Binder design against the UgpC transporter subunit

A tyrosine sits partway along a strand of threonines and valines at the chosen site on UgpC, the ATP-binding protein of an sn-glycerol-3-phosphate ABC transporter from Actinomycetes. The binder is a 67-residue miniprotein. All structures and outcomes here come from prediction, and real binding may differ.

Target: MSTRSQISGLQRRLGTTTVYVTHDQVEAMTMGDRVAVLKDGVLQQVDTPRALYDDPVNTFVATFIGAPAMNLIDAAVAHGVVRAPDLAIPVPDPAAERVLVGVRPESWDVASIGTPGSLTVHVELVEELGFESFVYATPVDQRGWSSRAPRIVFRTDRRTAVRVGESLAIVPHSQEVRLFNSRTETRLR

Starting binder: SIKFGNIWMLSFDSDKIDEEELKLQLREALKDYYDEDIIDRYVDRIVSVIKRLVSEGDKNIVILLDP

Structure prediction before any mutation:
Amino acid sequence: MSTRSQISGLQRRLGTTTVYVTHDQVEAMTMGDRVAVLKDGVLQQVDTPRALYDDPVNTFVATFIGAPAMNLIDAAVAHGVVRAPDLAIPVPDPAAERVLVGVRPESWDVASIGTPGSLTVHVELVEELGFESFVYATPVDQRGWSSRAPRIVFRTDRRTAVRVGESLAIVPHSQEVRLFNSRTETRLR
Amino acid sequence: SIKFGNIWMLSFDSDKIDEEELKLQLREALKDYYDEDIIDRYVDRIVSVIKRLVSEGDKNIVILLDP
Repeated sequence: MSTRSQISGLQRRLGTTTVYVTHDQVEAMTMGDRVAVLKDGVLQQVDTPRALYDDPVNTFVATFIGAPAMNLIDAAVAHGVVRAPDLAIPVPDPAAERVLVGVRPESWDVASIGTPGSLTVHVELVEELGFESFVYATPVDQRGWSSRAPRIVFRTDRRTAVRVGESLAIVPHSQEVRLFNSRTETRLR
Repeated sequence: SIKFGNIWMLSFDSDKIDEEELKLQLREALKDYYDEDIIDRYVDRIVSVIKRLVSEGDKNIVILLDP
């Protein structure tokens, strides 16, 4: 029985409230039923750990929750679709000319170079963590778009051989992509 | 109030929030990380969040601050 479970049981019986304050998102995500994420003292989002990870309300929450941070791509939109990079992702705001495309490290697949809807990257670093690896790679071509971080991070399992110096194509899982307004950085639905 | 590693913890009666005591405890939690003028602003905002979540029925409130 975890410490959290023991505290919760006692709290119900005694009518007490417990507040935990921390800077550590890993600790925060294990301690409470809901986590209140603040930036400069201003409440950003209150949700379960799962909802904070899966459904961040803005790019601050998206990059603060989870390690490595969500990839953010400042992308060009044409005819309601992300076209630079040419990921063919529909955008729900009909007036948008730019969008921030958010993709978690685990939400990419490796594909053959030239695959439609893919992004070509050059592998700079592989961080091996046993049964999985995180690959840090620089986009080959950034005409009309940019990555917020200099490297895009994606996850592979240990059996997928990825080598430093290699060029790869990666494709985002379209249902796991999160879109944010390029100016306000708030979640687009 | 009690500190466990990177986590600062306090408990109070859900039906009766002593706001001034809560502010004092929060100032203690923040003093090593922020300047006093910032702490003054943050404490009031955090108390507002805590009161809201208590009113919504939360018993286990986690406040995650940016570094």

The binder's second and third strands pair with the target's Thr17 to Thr22 strand, and the third also pairs with Ala36 and Leu38. Each step mutates the template, meaning the best binder so far.

Step 1 introduces L10K and N60D, and predicted affinity is about unchanged. Position 10, in the second strand, keeps its backbone pairing with target Val19. In the third strand, binder Asp60 loses a hydrogen bond to target Tyr20 and pairs with the backbone of Asp33 and Arg34, though beside Asp33's like charge. These effects may cancel, and the template stays.

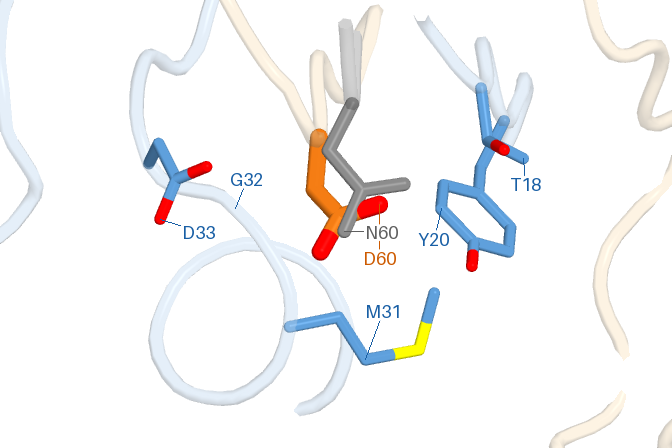
N60D near target Tyr20 and Asp33, with the old binder overlaid on the new pose, the old side chain gray, the new one orange and target residues blue. Here and below, any dashes link polar atoms that lie close in one sampled model; the discussion ignores those that don't recur across predictions.

Step 2 combines R52K, V54A and I61L, and the variant ranks lower. The first two, in the second helix, give up marginal contacts with target Leu43 and Thr17. Binder Leu61 retains the strand pairing and the contact with target Val19. Such small changes leave the drop largely unexplained.

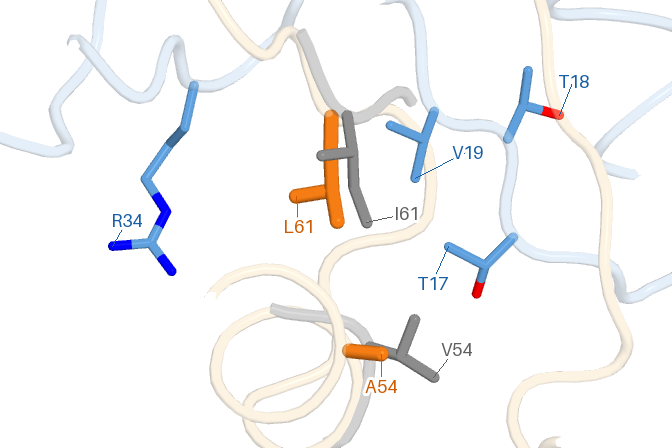
I61L and V54A near target Thr17, Thr18 and Val19.

In step 3, I50E, I63T and L65S give a much poorer predicted binder, with no reliable pose. The original side chains cover target Val19, Val21 and Leu38. Making all three polar probably undermines this hydrophobic patch.

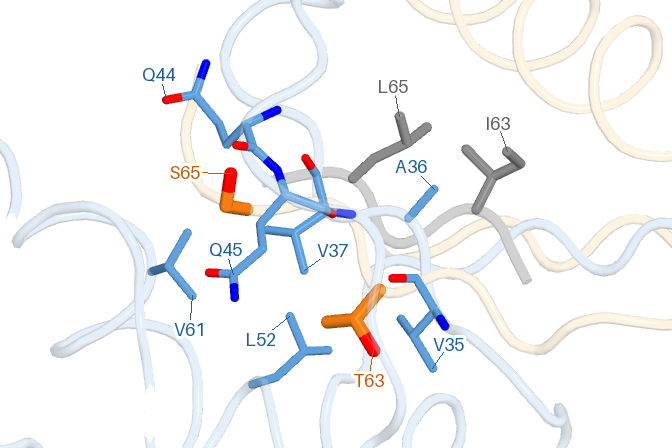
I63T and L65S overlaid on the earlier design's pose, near target Val35, Ala36 and Val37.

Step 4, R45N with N60R, scores level with the template. In the second helix, binder Asn45 hydrogen-bonds to the backbone of target Gly41 instead of Asp40 and loses contact with Val42. Binder Arg60 trades target Tyr20 for a salt bridge with Asp33. Neither mutation is kept.

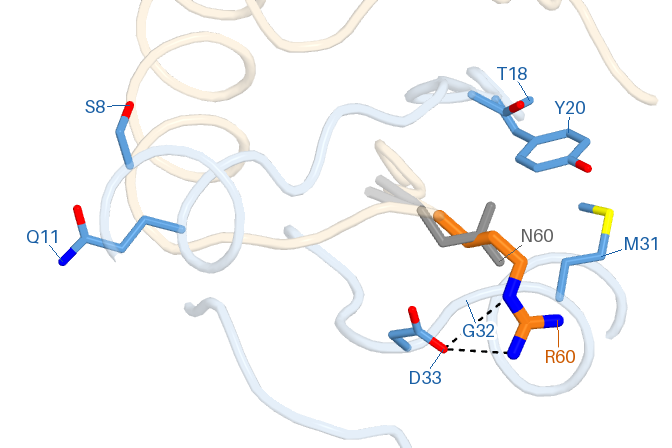
N60R near target Tyr20 and Asp33.

Step 5 brings R52K, I63F and L64N, and predicted affinity is lower. Binder Phe63 touches target Val19 and Ala36 instead of Val21 and Leu38. Binder Leu64 fills a pocket lined by target Thr22 to Gln25, Ala28, Val35, Val37 and Phe64, whereas asparagine no longer reaches either valine. Poorer filling is a plausible cause.

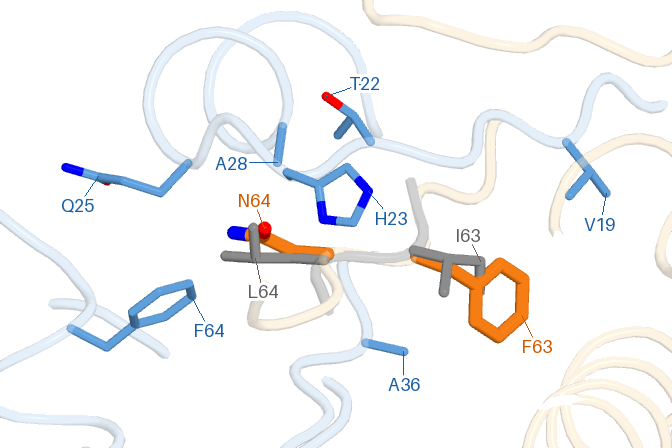
L64N and I63F among target Val19, Gln25, Ala28 and Phe64.

Step 6 makes L10I, K59R and N60R, which together are predicted to stabilize the complex. Binder Ile10 still pairs with target Val19, while the backbone of Arg59, in the loop before the third strand, exchanges target Gln11 for Asp33. Binder Arg60 forms a salt bridge with Asp33, hydrogen-bonds to Ser8 and the Met31 backbone, and pairs with Asp33 and Arg34. N60R brought no net gain in step 4, so the credit belongs to the combination. This becomes the template.

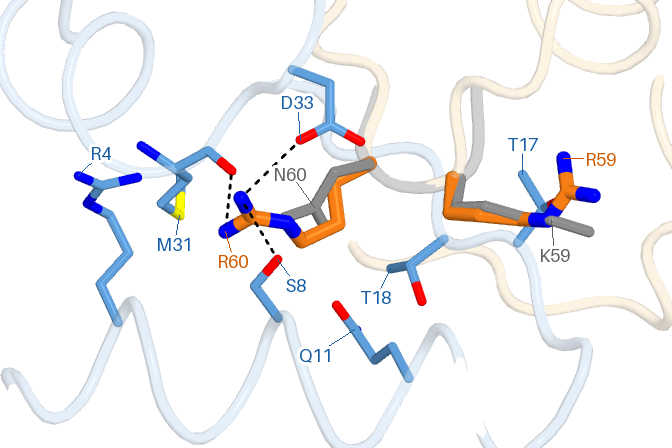
N60R and K59R near target Ser8, Gln11, Met31 and Asp33.

With D58I and V62A, step 7 ranks about the same. At loop position 58, isoleucine removes both a salt bridge with target Arg34 and a likely repulsion from Asp33. Binder Ala62 loses target Tyr20 and Met31 but keeps its strand pairing. The template is unchanged.

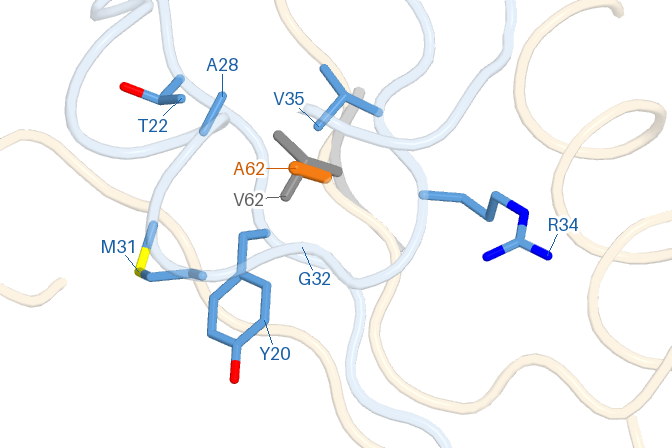
V62A near target Tyr20, Ala28, Met31 and Val35.

Step 8 tries R45H and L64F and scores far below the template. Binder His45 rests against target Leu43. The phenylalanine stays in the leucine's pocket, losing target Thr22 and reaching Ile65. The ring may be too bulky, although the contacts alone do not explain so large a fall.

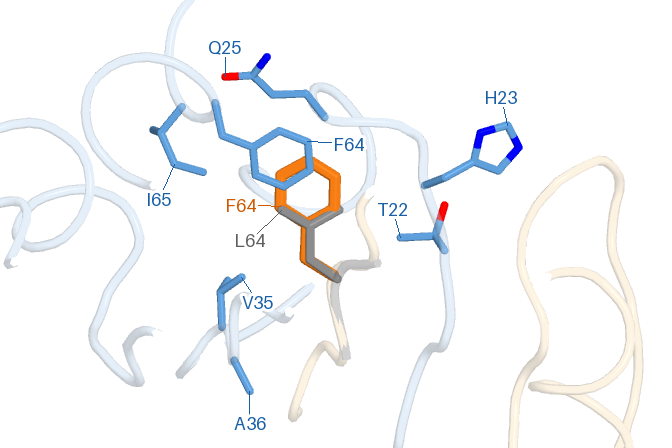
L64F among target Thr22, Gln25, Val35, Phe64 and Ile65.

In step 9, L26R and R59I are predicted to destabilize the complex greatly. Position 26, in the first helix, only grazes target Val21 before and after, so a charge there may instead disturb the binder's own core. Binder Ile59 loses the bond to target Asp33, and binder Ser14 loses hydrogen bonds to Gly15 and Thr17.

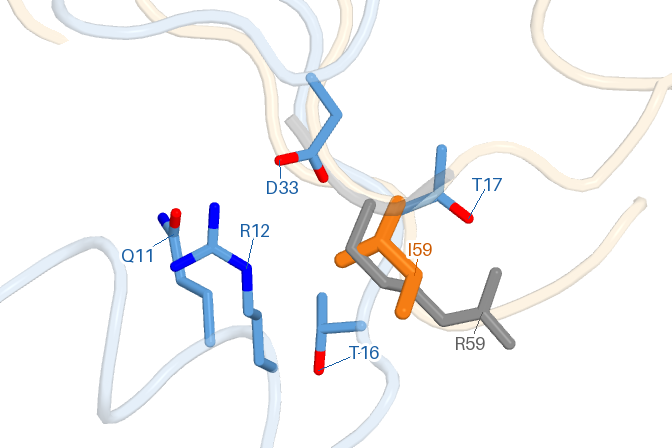
R59I near target Gln11, Thr17 and Asp33.

Step 10 shortens side chains with I10V, L53A and E56D, giving a poorer predicted binder. Binder Val10 keeps its pairing and Asp56 keeps the salt bridge to target Arg34. The clearest loss is in the second helix, where binder Ala53 no longer reaches target Val46.

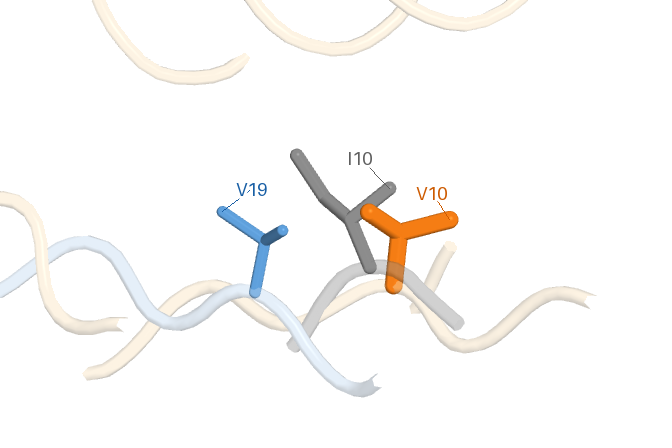
I10V beside target Val19.

Step 11 combines I50T, R59Q and L64V, and ranks lower. Binder Thr50 hardly reaches target Val19, the backbone of Gln59 bonds to target Gln11 instead of Asp33, and Val64 loses target His23 and Asp24. Thinner hydrophobic cover may be responsible.

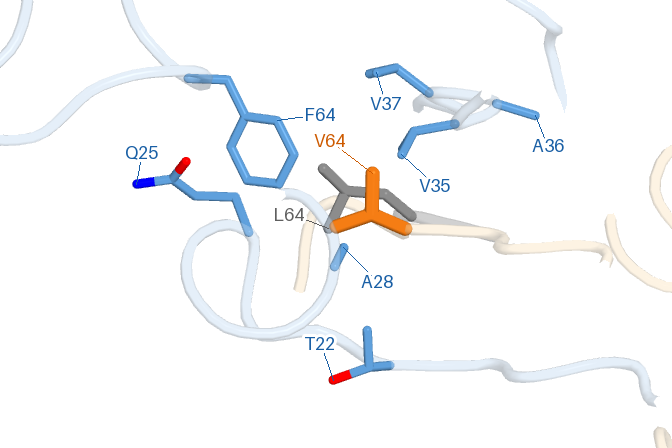
L64V among target Thr22, Ala28, Val35, Val37 and Phe64.

For step 12, V62L and L65T, predicted affinity holds steady. Binder Leu62 touches target Met29 in place of Met31. Binder Thr65 gives up side-chain packing along target Val21 to His23 but hydrogen-bonds to the backbone of Thr22 and His23, which may compensate. The template stays.

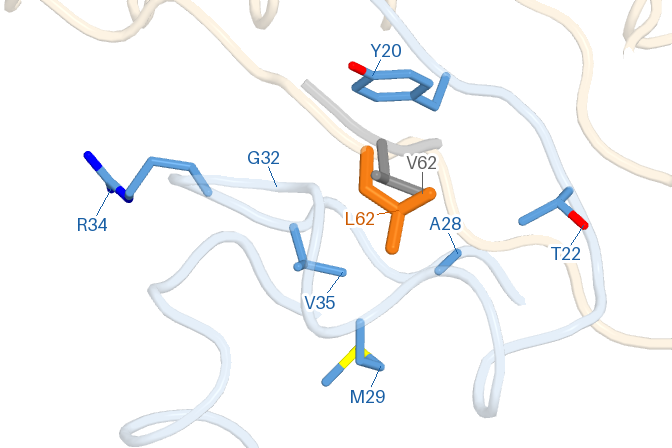
V62L near target Tyr20, Ala28, Met29 and Val35.

Step 13 pairs D58T with L65I and scores above the template. Binder Thr58 still touches target Arg34, shedding the salt bridge but also the like charge beside Asp33. Binder Ile65 keeps the leucine's contacts with target Val21 to His23, and its branched shape may suit a strand. Neither mutation is tested alone, and both enter the template.

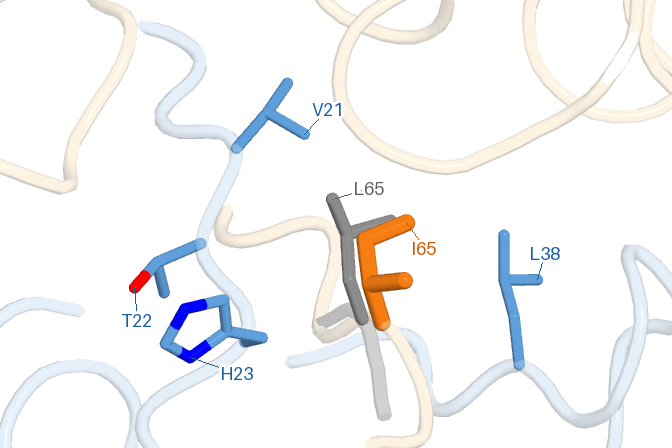
L65I beside target Val21, Thr22, His23 and Leu38.

Step 14, with I10V, R59L and L64Q, ranks lower. Position 10 pairs as before, and binder Leu59 touches target Gln11 rather than Leu14. Binder Gln64 finds hydrogen bonds to the backbone of target Thr22, His23 and Gln25 but loses Val35. Polar bonds seem a poor substitute for leucine's fit.

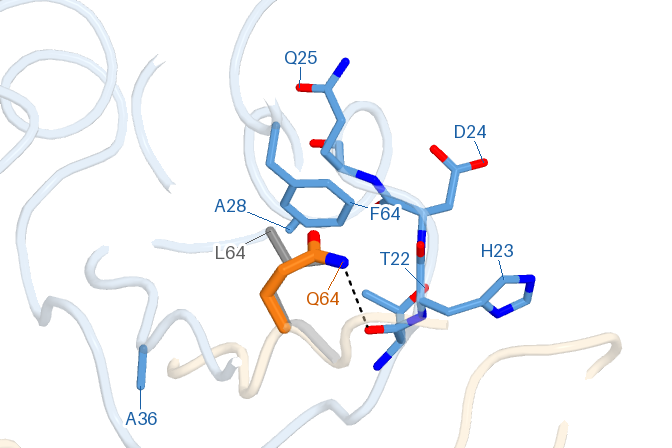
L64Q among target Thr22, His23, Gln25, Ala28 and Phe64.

In step 15, L26K and G57L leave predicted affinity much lower. Binder Lys26 only brushes target Val19 and Val21, and loop position 57 has no lasting target contact either way. The cause may lie within the binder, through a buried charge or the loss of a flexible glycine.

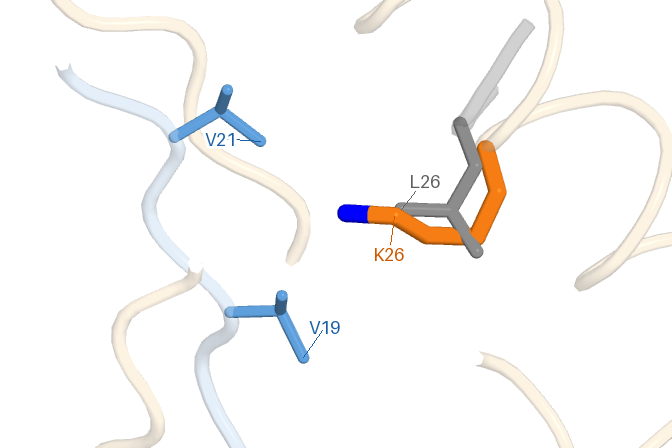
L26K near target Val19 and Val21.

Step 16 introduces F12Y and D15L, and the result is a poorer predicted binder. In the second strand, binder Tyr12 keeps its backbone pairing with target Thr17 but loses phenylalanine's packing against Thr17 and Val19, perhaps because the hydroxyl fits badly. Binder Leu15, in a loop, just grazes target Gly15.

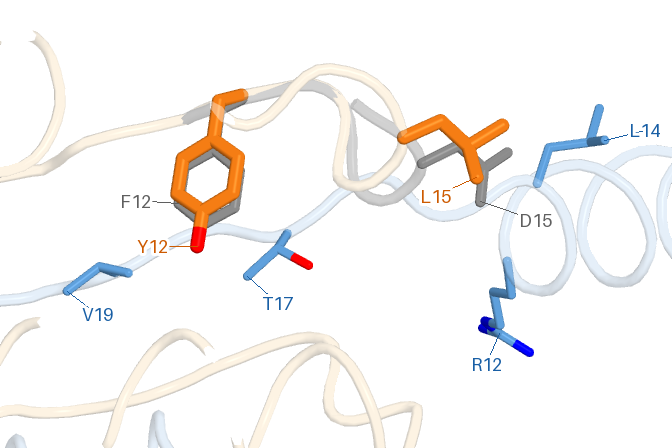
F12Y and D15L near target Leu14, Thr17 and Val19.

Step 17 makes F12P, L26Y and A29E, and scores far below the template. Proline has no backbone NH, and binder position 12 loses its pairing with target Thr17. The strand appears to slip, with binder Trp8 pairing with target Val19 instead of Val21. In the first helix, binder Tyr26 now meets Val21 while Glu29 loses it.

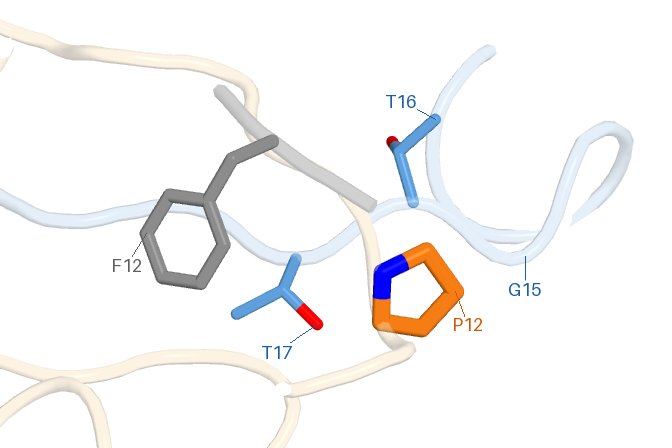
F12P near target Gly15, Thr16 and Thr17, with the old binder overlaid on the new pose.

The best design is the template from step 13, carrying L10I, D58T, K59R, N60R and L65I. It ranks far above the start, with a confidently predicted interface.

Final binder: SIKFGNIWMISFDSDKIDEEELKLQLREALKDYYDEDIIDRYVDRIVSVIKRLVSEGTRRIVILIDP

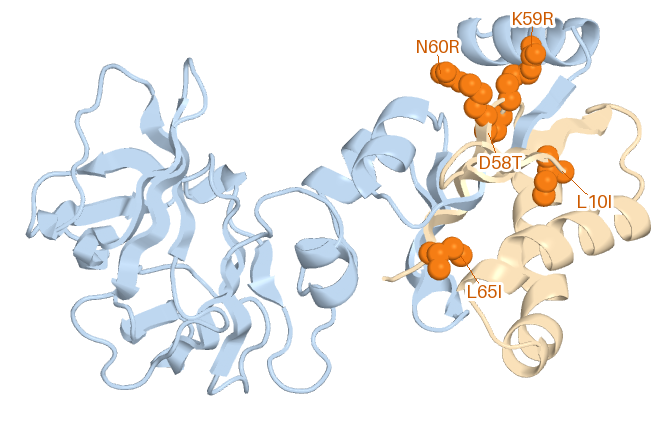
The final complex, with the target pale blue, the binder pale orange and side chains that differ from the start as orange spheres.

The predictions favor a binder that keeps its strands paired with target Thr17 to Thr22 and Asp33 to Leu38. Since mutations came in groups, single-position preferences are inferences. Binder Phe12, Ile50, Ile61, Ile63 and Ile65 supply hydrophobic cover for target Val19, Val21 and Leu38, and Leu53 reaches Val46. Leucine suits position 64, where every smaller, larger or polar replacement ranks lower. Near target Asp33, the favored arrangement is a neutral threonine at binder position 58 followed by two arginines. Position 62 tolerates alanine or leucine, and position 65 tolerates threonine. The things to avoid are polar residues at binder positions 50 and 63, proline or tyrosine at 12, and replacing Leu26, which seems to matter despite scarcely meeting the target.